A tryptophan, paired with a phenylalanine on a short helix, is the landmark of this site on a luciferase-like domain-containing protein from Actinomycetes. The site also takes in an arginine-bearing loop and several strands, and the starting partner is an 81-residue helical minibinder. Every structure and change in binding described here is computed, not measured.

Target: MTAAAPRWSVVAPQGAAGELAGTGGPEGWQLLLETARTVRRHGRGALWLLDRTDTTPRRAPEPVWEGWTALAGLAAAVPGLELGLLSPAAPFRNAALLAKRAASTDHICGGRLALGLTAAAYVPEHRSTGVAPPDEPADGPSAGGPSPGDERAHRAVGETAEALRALWSGRPVTLTGEHVRLTAAHCVPVPRQDPLPLVLRLDAGEEGAGARLPADAAVRECTAVQWTGETRQVAASVEEFGKRRTALGTDPGGVRHAWAAECRVFGSVLERDRWLCSPHEVQFWSHHPDLLARRSLYGTPDQITDRARSLLAAGVEEFVLWFRDYPDTTSLDRLLTEIAPRIDTTAGPAAGTGGAEE

Starting binder: GSEFLLVIMDKFGIPDSDEKKLEQVFKDFWKELDKKLKKEGSVSKNKMIKLDYKFMKKEFPGVNYGDFRDLMKGFMYDMMM

Modelled complex:
Amino acid sequence: MTAAAPRWSVVAPQGAAGELAGTGGPEGWQLLLETARTVRRHGRGALWLLDRTDTTPRRAPEPVWEGWTALAGLAAAVPGLELGLLSPAAPFRNAALLAKRAASTDHICGGRLALGLTAAAYVPEHRSTGVAPPDEPADGPSAGGPSPGDERAHRAVGETAEALRALWSGRPVTLTGEHVRLTAAHCVPVPRQDPLPLVLRLDAGEEGAGARLPADAAVRECTAVQWTGETRQVAASVEEFGKRRTALGTDPGGVRHAWAAECRVFGSVLERDRWLCSPHEVQFWSHHPDLLARRSLYGTPDQITDRARSLLAAGVEEFVLWFRDYPDTTSLDRLLTEIAPRIDTTAGPAAGTGGAEE
Amino acid sequence: GSEFLLVIMDKFGIPDSDEKKLEQVFKDFWKELDKKLKKEGSVSKNKMIKLDYKFMKKEFPGVNYGDFRDLMKGFMYDMMM
């Protein structure tokens, strides 16, 4: 089975991975603006920002642009740009305010917003800004499956998704849920898009495990999923997610499946291997080059092309790439000018040039 | 030492004199993770963190699991958000 040409979406150099360390405000904004213009010029996908206030853990604070404010600025500055914002769910974010932000931003960008939801949370970041985290049930180090806290977080995403869709009807909403409590709340104007794209960010896990974590409401209400993980894990989760949609009476084909991954383009295999084997302070997985490589898009153009083709065969329709050479945009430029066109031109019916699967 | 280890040391009050011991905790963890990967093909992120904590607790028993888990998730959070 051949796939249509995929979307190529980009995570912005917002600073969440430390890529703005040592830059001034004006320079950091110019990097964002230039990146947005590059993404818009190629017209292959969206620019994604994260609802983050801090970097990954570091010894000292480093710059991070506030996601909604930066996104609105980019929407106004770069007409026609497709945009995404990946947000934590309630209670880390108030569902009514989230609905308002998304609806307003959707109008500002001309109906080109996608709202992402994640069950993941970096609790110290939220605690530092005065957001009380949910109580985490005790779980011991001996358990291997999803924690009770993971299960609660996914219920919270489900409640959030349900609340958002209810608020976007434009009618008053009263809810007394575990994580979302509203009293005659409303969202006017409603989003320009009907429906506004709602995206889940999920780790695939083994044997469809990631597809089993989201609550029914999240599975029902989403229009896309951004998977992390290895090719075979993603393939299993795509299949299992489709079965869940069918069981819930929703069209399994009504969901676009994406792969979200770190990316860097190298000039040679030797340079890639040297970089993977010489990890630096900000990457947990960098002490395991093989594991990092299997979950990411680090390679020469040929390696990246082969891996992307394997993911297309697994049911992926979009790549959401976070370039790890930021503030250097070489990988972004090479991906969009060299790699994406190779795949777009060969993605037609029956045309695949077999890539090795991992 | 690496910034990764230094962040952990700052967060848990581990003195500079114990940096090599902390480094060895992670070397032992990665070695054991390699064995599991060869046997099982993959290991979930939750299982990785629990395995890492097993080695951490042995050498630094004052380190709380929840705090350790949260910090490790912080190092991985960008892709999970």

Each step alters the incumbent, the best design so far, and changes carry forward only when they improve on it. Residues are the binder's unless assigned to the target.

Step 1 is M48K+M76Y+M81R. M48 and M76 lie against target W285, M76 also meets target F284, and the terminal M81 nestles among target R52, L86 and T118. Predicted engagement with the target fades sharply. No reliable pose emerges; charge or bulk may be unwelcome where flexible, nonpolar methionines sat.

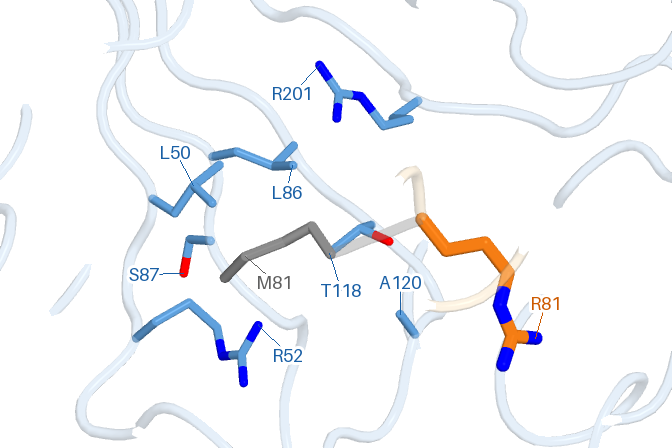
M81R near target R52, L86 and T118, with the old side chain gray, the new one orange and target residues blue. The close-ups each come from a single predicted structure, whose polar contacts are dashed; only those that persist from model to model count as bonds in the text.

Step 2, M79L, alters a helix 4 residue resting on target A260, A261, E262 and W322. Against the incumbent, predicted affinity is roughly maintained. Leucine keeps both alanine contacts and the backbone hydrogen bond to target R201, so it seems an adequate nonpolar substitute.

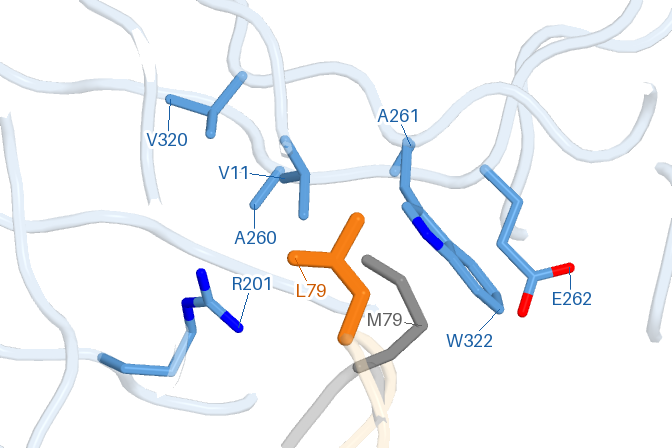
M79L with target R201, A260, A261 and W322.

Step 3 is V7Q+D52E. V7 sits against target P57 and R58, while D52 grazes target F284. Computed affinity is greatly reduced. Q7 hydrogen-bonds to the backbone of target P57, and E52 to target W285. These bonds may not repay the disturbance in helix 2, where W30 leaves target H287 and D34 loses its bond to target H288.

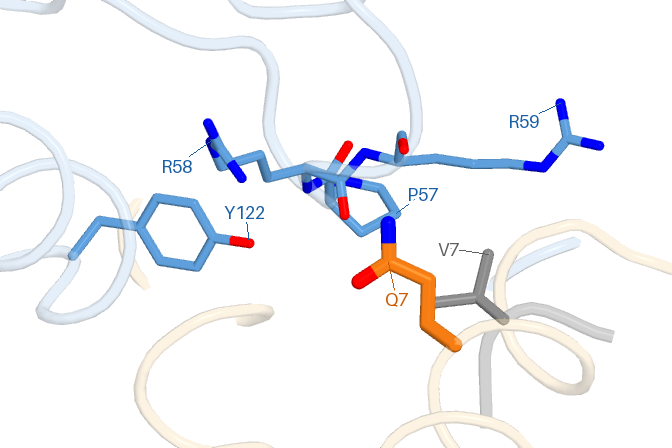
V7Q beside target P57, R58 and R59.

Step 4 is F26M+D78N. F26 brushes target F284, and D78 contacts target T56 and W322. The modelled interface is plausibly as stable as before. N78 keeps those partners and hydrogen-bonds to target R52, while M26 finds no lasting contact. The charge at 78 appears dispensable here.

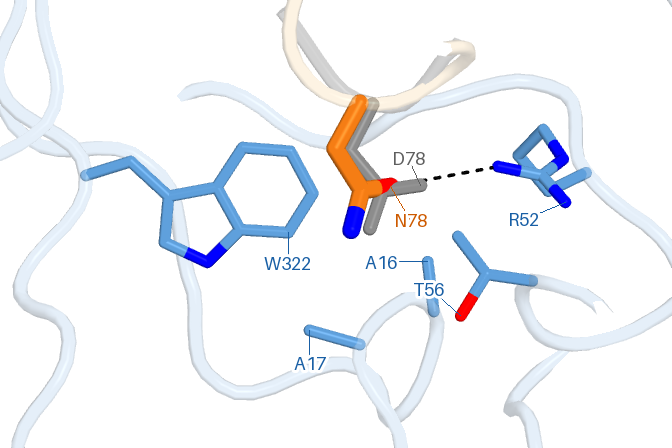
D78N among target R52, T56 and W322.

Step 5, V7Y+K45S, replaces the valine beside target P57 and a helix 3 lysine salt-bridged to target D203. With both in place, the binder is predicted to underperform the incumbent. Y7 gains a hydrogen bond to target Y122, but the short S45 scarcely reaches target D203. The lost charge pair may outweigh the gain.

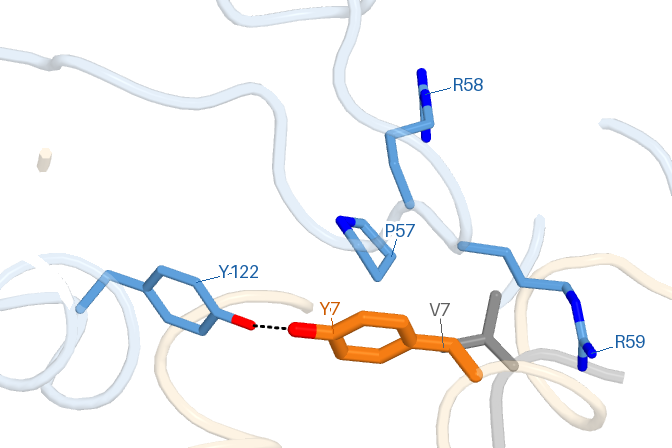
V7Y with target P57, R58, R59 and Y122.

Step 6 is E3R+L6S. Both original helix 1 residues lean on target R59, and E3 hydrogen-bonds to its backbone. Engagement likely fades, by prediction. R3 only skims target V282, and S6 hardly meets target R59. Lost leucine packing or added positive charge near the target's arginines could be responsible.

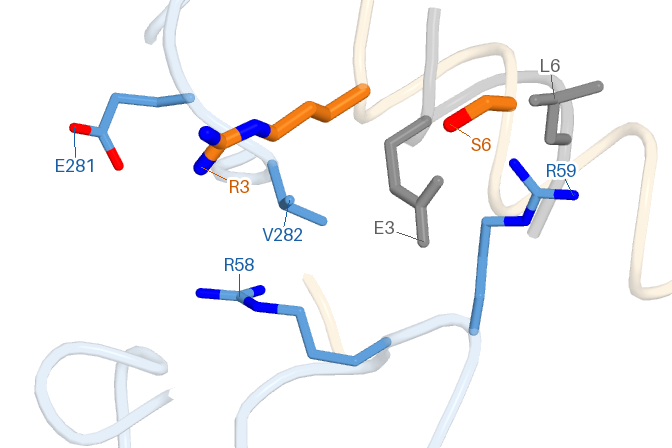
E3R+L6S near target R58, R59 and V282.

Step 7 is V7R+L33F+Y65V. V7 contacts target P57 and R58, L33 meets target H288, and Y65 grazes target D139. Relative to the incumbent, predicted affinity decreases steeply. There is no dependable pose to explain this, although arginine at 7 would plausibly repel the target's arginines.

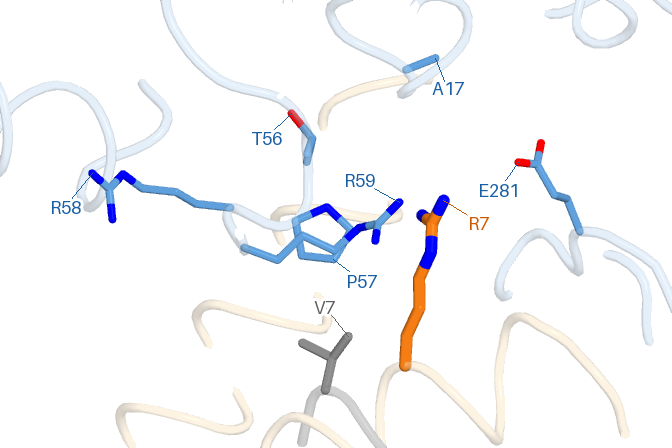
V7R beside target P57, R58 and R59.

Step 8 is L33Q+F75W+M76V. L33 touches target H288, F75 spans target P57 and F284, and M76 covers target F284 and W285. Expected affinity is much reduced. The binder cannot be placed with confidence, perhaps because several nonpolar contacts are reshaped at once.

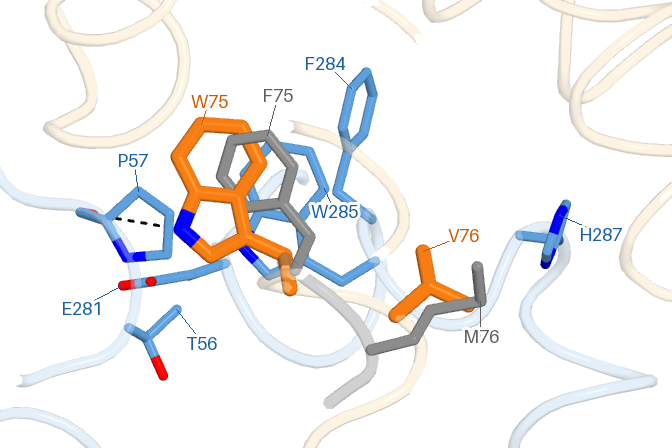
F75W+M76V with target P57, F284 and W285.

Step 9, M48Q+M76L+M79L, replaces the two methionines against target W285 and the one against target W322. The modelled interface is plausibly more stable, and this variant becomes the incumbent. Q48 hydrogen-bonds to target R295, L76 meets target H287, and L79 fits against target T228, A261 and W322. Nearby, S42 and V43 gain bonds to target E230 and R295, respectively. M79L alone was neutral, so the benefit probably involves the polar glutamine, the branched leucine at 76, or the combination.

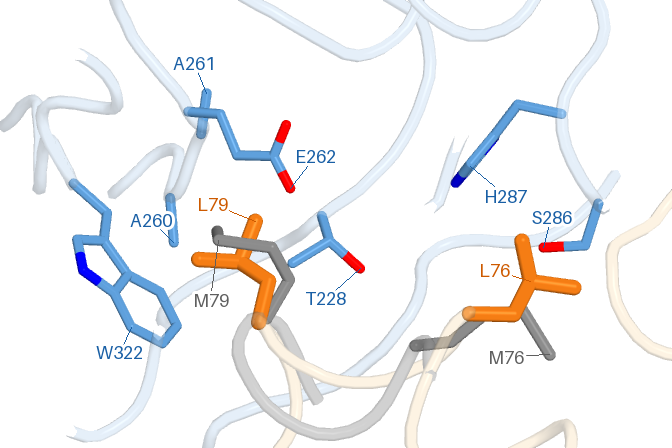
M76L+M79L with target T228, A261, H287 and W322.

Step 10 is D34Y+M81L. D34 hydrogen-bonds to target H288, and M81 now lies along target A120, A121 and Y122. So altered, the binder is predicted to fall far short of the incumbent. No trustworthy pose results. Tyrosine may be too large to replace aspartate, or leucine may fit less readily than methionine.

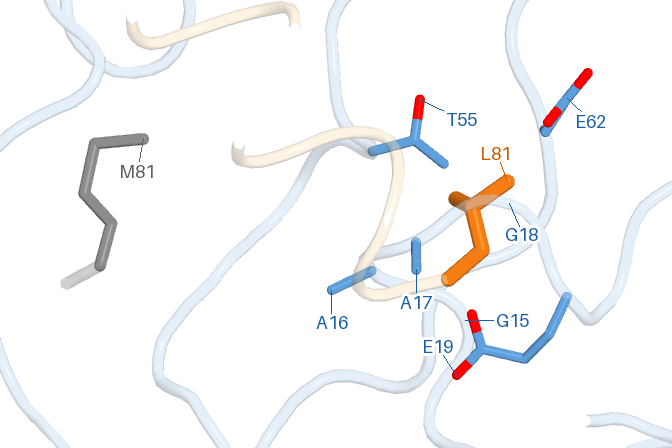
M81L, with the variant laid onto the earlier design's pose, near target A16, A17 and T55.

Step 11 is E3L+R69Q. E3 bonds to the backbone of target R59, and R69 forms a salt bridge with target D139. Predicted engagement weakens. The pose moves, with L3 against target R58 and R59 and Q69 lacking a steady partner. Losing the salt bridge is a plausible cause, though it is not tested separately.

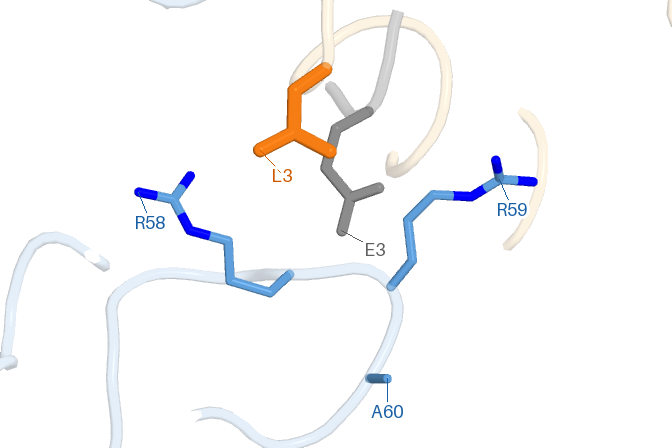
E3L beside target R58, R59 and A60.

Step 12 is L71F+K73R, in helix 4. L71 rests on target P57, and K73 pairs with target D150. With the incumbent as reference, computed affinity decreases greatly. No convincing pose is found. Both changes preserve chemical character but add bulk, which suggests limited room.

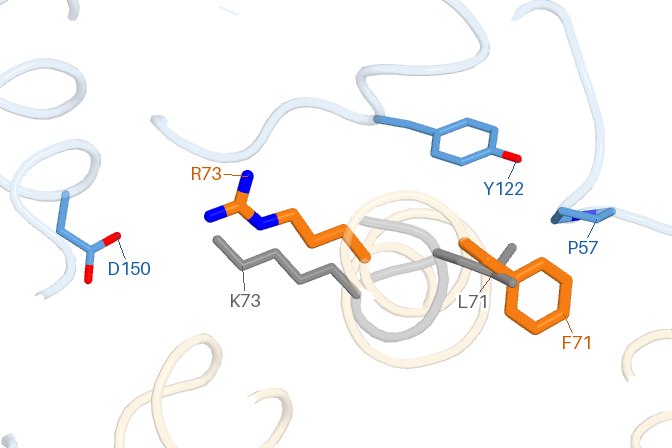
L71F+K73R with target P57, Y122 and D150.

Step 13, N46S, shortens a helix 3 residue that just reaches target G145. Predicted affinity is improved, and the change is kept. S46 has no persistent contact, while W30 regains target H287. The contacts do not clearly explain the gain; a smaller side chain may let the binder settle better.

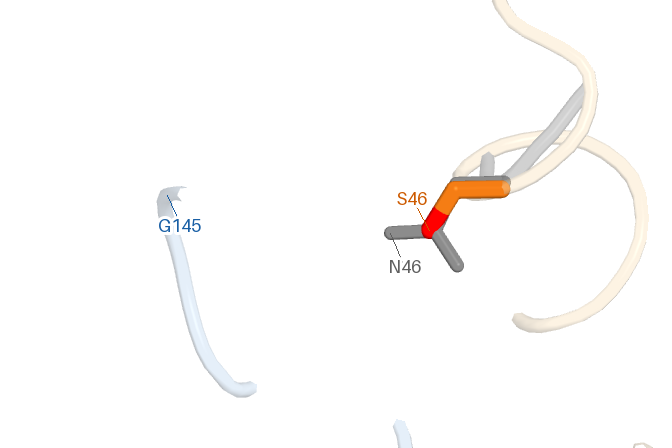
N46S near target G145.

Step 14 is K73L+L76V. In this incumbent, K73 pairs with target E136, and L76 touches target S286 and H287. The predicted interface is plausibly far less stable. The binder shifts, L73 has no steady partner, and V76 meets target F284 and W285. Either the missing charge or valine's shorter reach could be at fault.

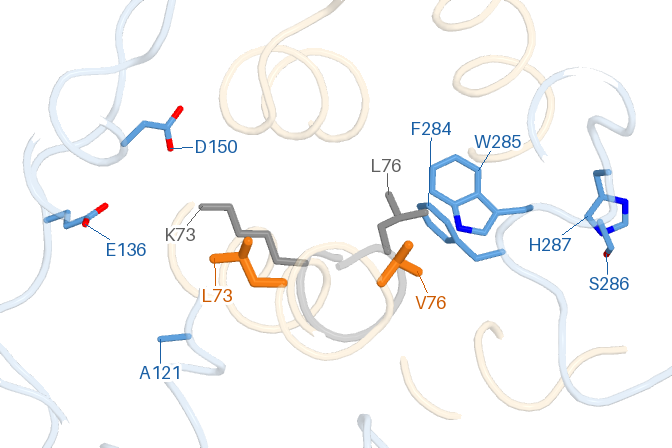
K73L+L76V with target E136, F284, W285 and H287.

Step 15, F29L, alters a helix 2 residue that by now has no regular target contact. With it in place, the binder is expected to roughly match the incumbent, which stays. L29 likewise makes no lasting contact, so the ring seems to contribute little.

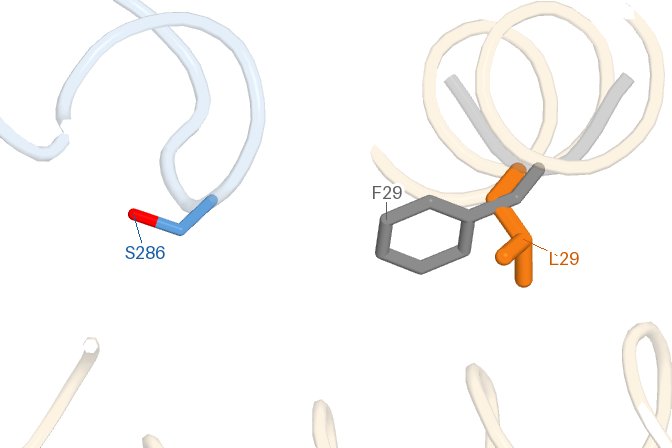
F29L near target S286.

Step 16, L37T, changes a helix 2 leucine lying against target H288 and L291. Modelled engagement fades markedly. In a shifted pose, T37 touches target E230 and bonds through its backbone to target R232, while L33 and D34 lose contacts with target H288. Threonine, smaller, more polar and less suited to helices, probably cannot anchor this patch.

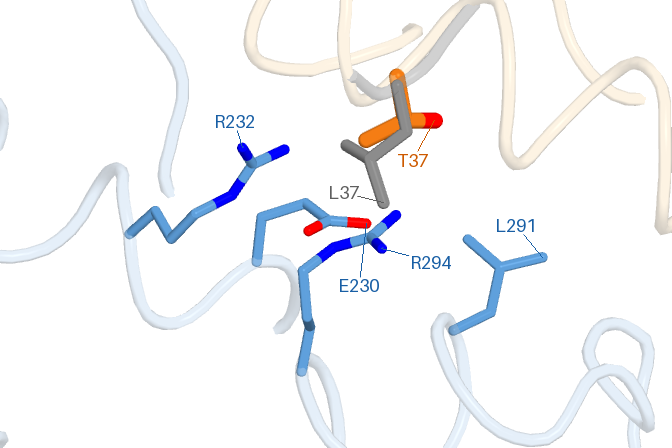
L37T, with the old binder laid onto the new pose, near target E230, R232 and L291.

Step 17 is G1A+E3I. G1 has no stable contact, and E3 still bonds to the backbone of target R59. Predicted affinity increases over the incumbent, and both changes are kept. A1 stays free and I3 only grazes target R58 and V282, but the distant K45 and S46 gain hydrogen bonds to target E206. The benefit may be indirect, and the glutamate's bond appears unnecessary.

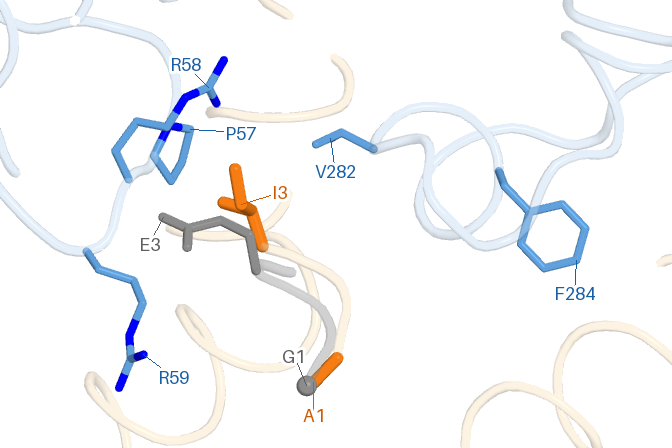
G1A+E3I near target R58, R59 and V282.

The best design overall carries G1A+E3I+N46S+M48Q+M76L+M79L. It is predicted to bind far better than the start, with a confidently modelled interface.

Final binder: ASIFLLVIMDKFGIPDSDEKKLEQVFKDFWKELDKKLKKEGSVSKSKQIKLDYKFMKKEFPGVNYGDFRDLMKGFLYDLMM

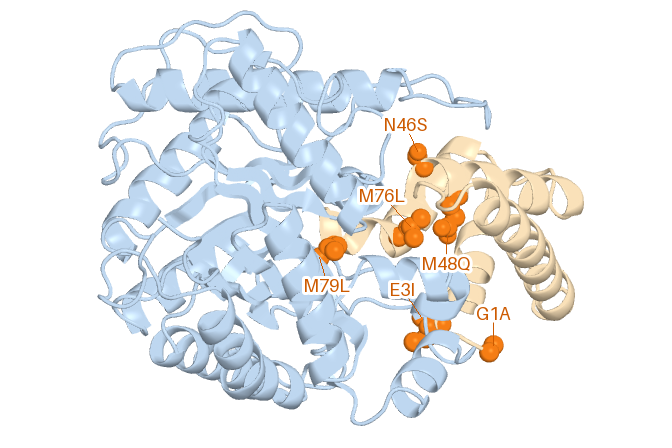
The whole final complex, with the target pale blue, the binder pale orange and side chains that differ from the start as orange spheres.

The predictions favor nonpolar side chains along helix 4 and its tail: L71 and F75 on target P57, L76 on target H287, L79 and M80 against the target's strands, and M81 by target Y122. In helix 2 they favor leucine at 37, alongside L33 and the hydrogen-bonding D34 at target H288. Aromatic F4, F26 and W30 gather around target W285, while L6, V7 and acidic D10 engage target R59. Polar groups suit positions 42 to 48, including a small serine at 46 facing target E206 and glutamine at 48. Positions 29 and 78 show some tolerance.

The clearest thing to avoid is threonine at 37. Combined changes also argue, less specifically, against polar or bulky residues at 7, added bulk along helix 4, valine at 76, replacing M81, and removing positive charge at 45, 69 or 73.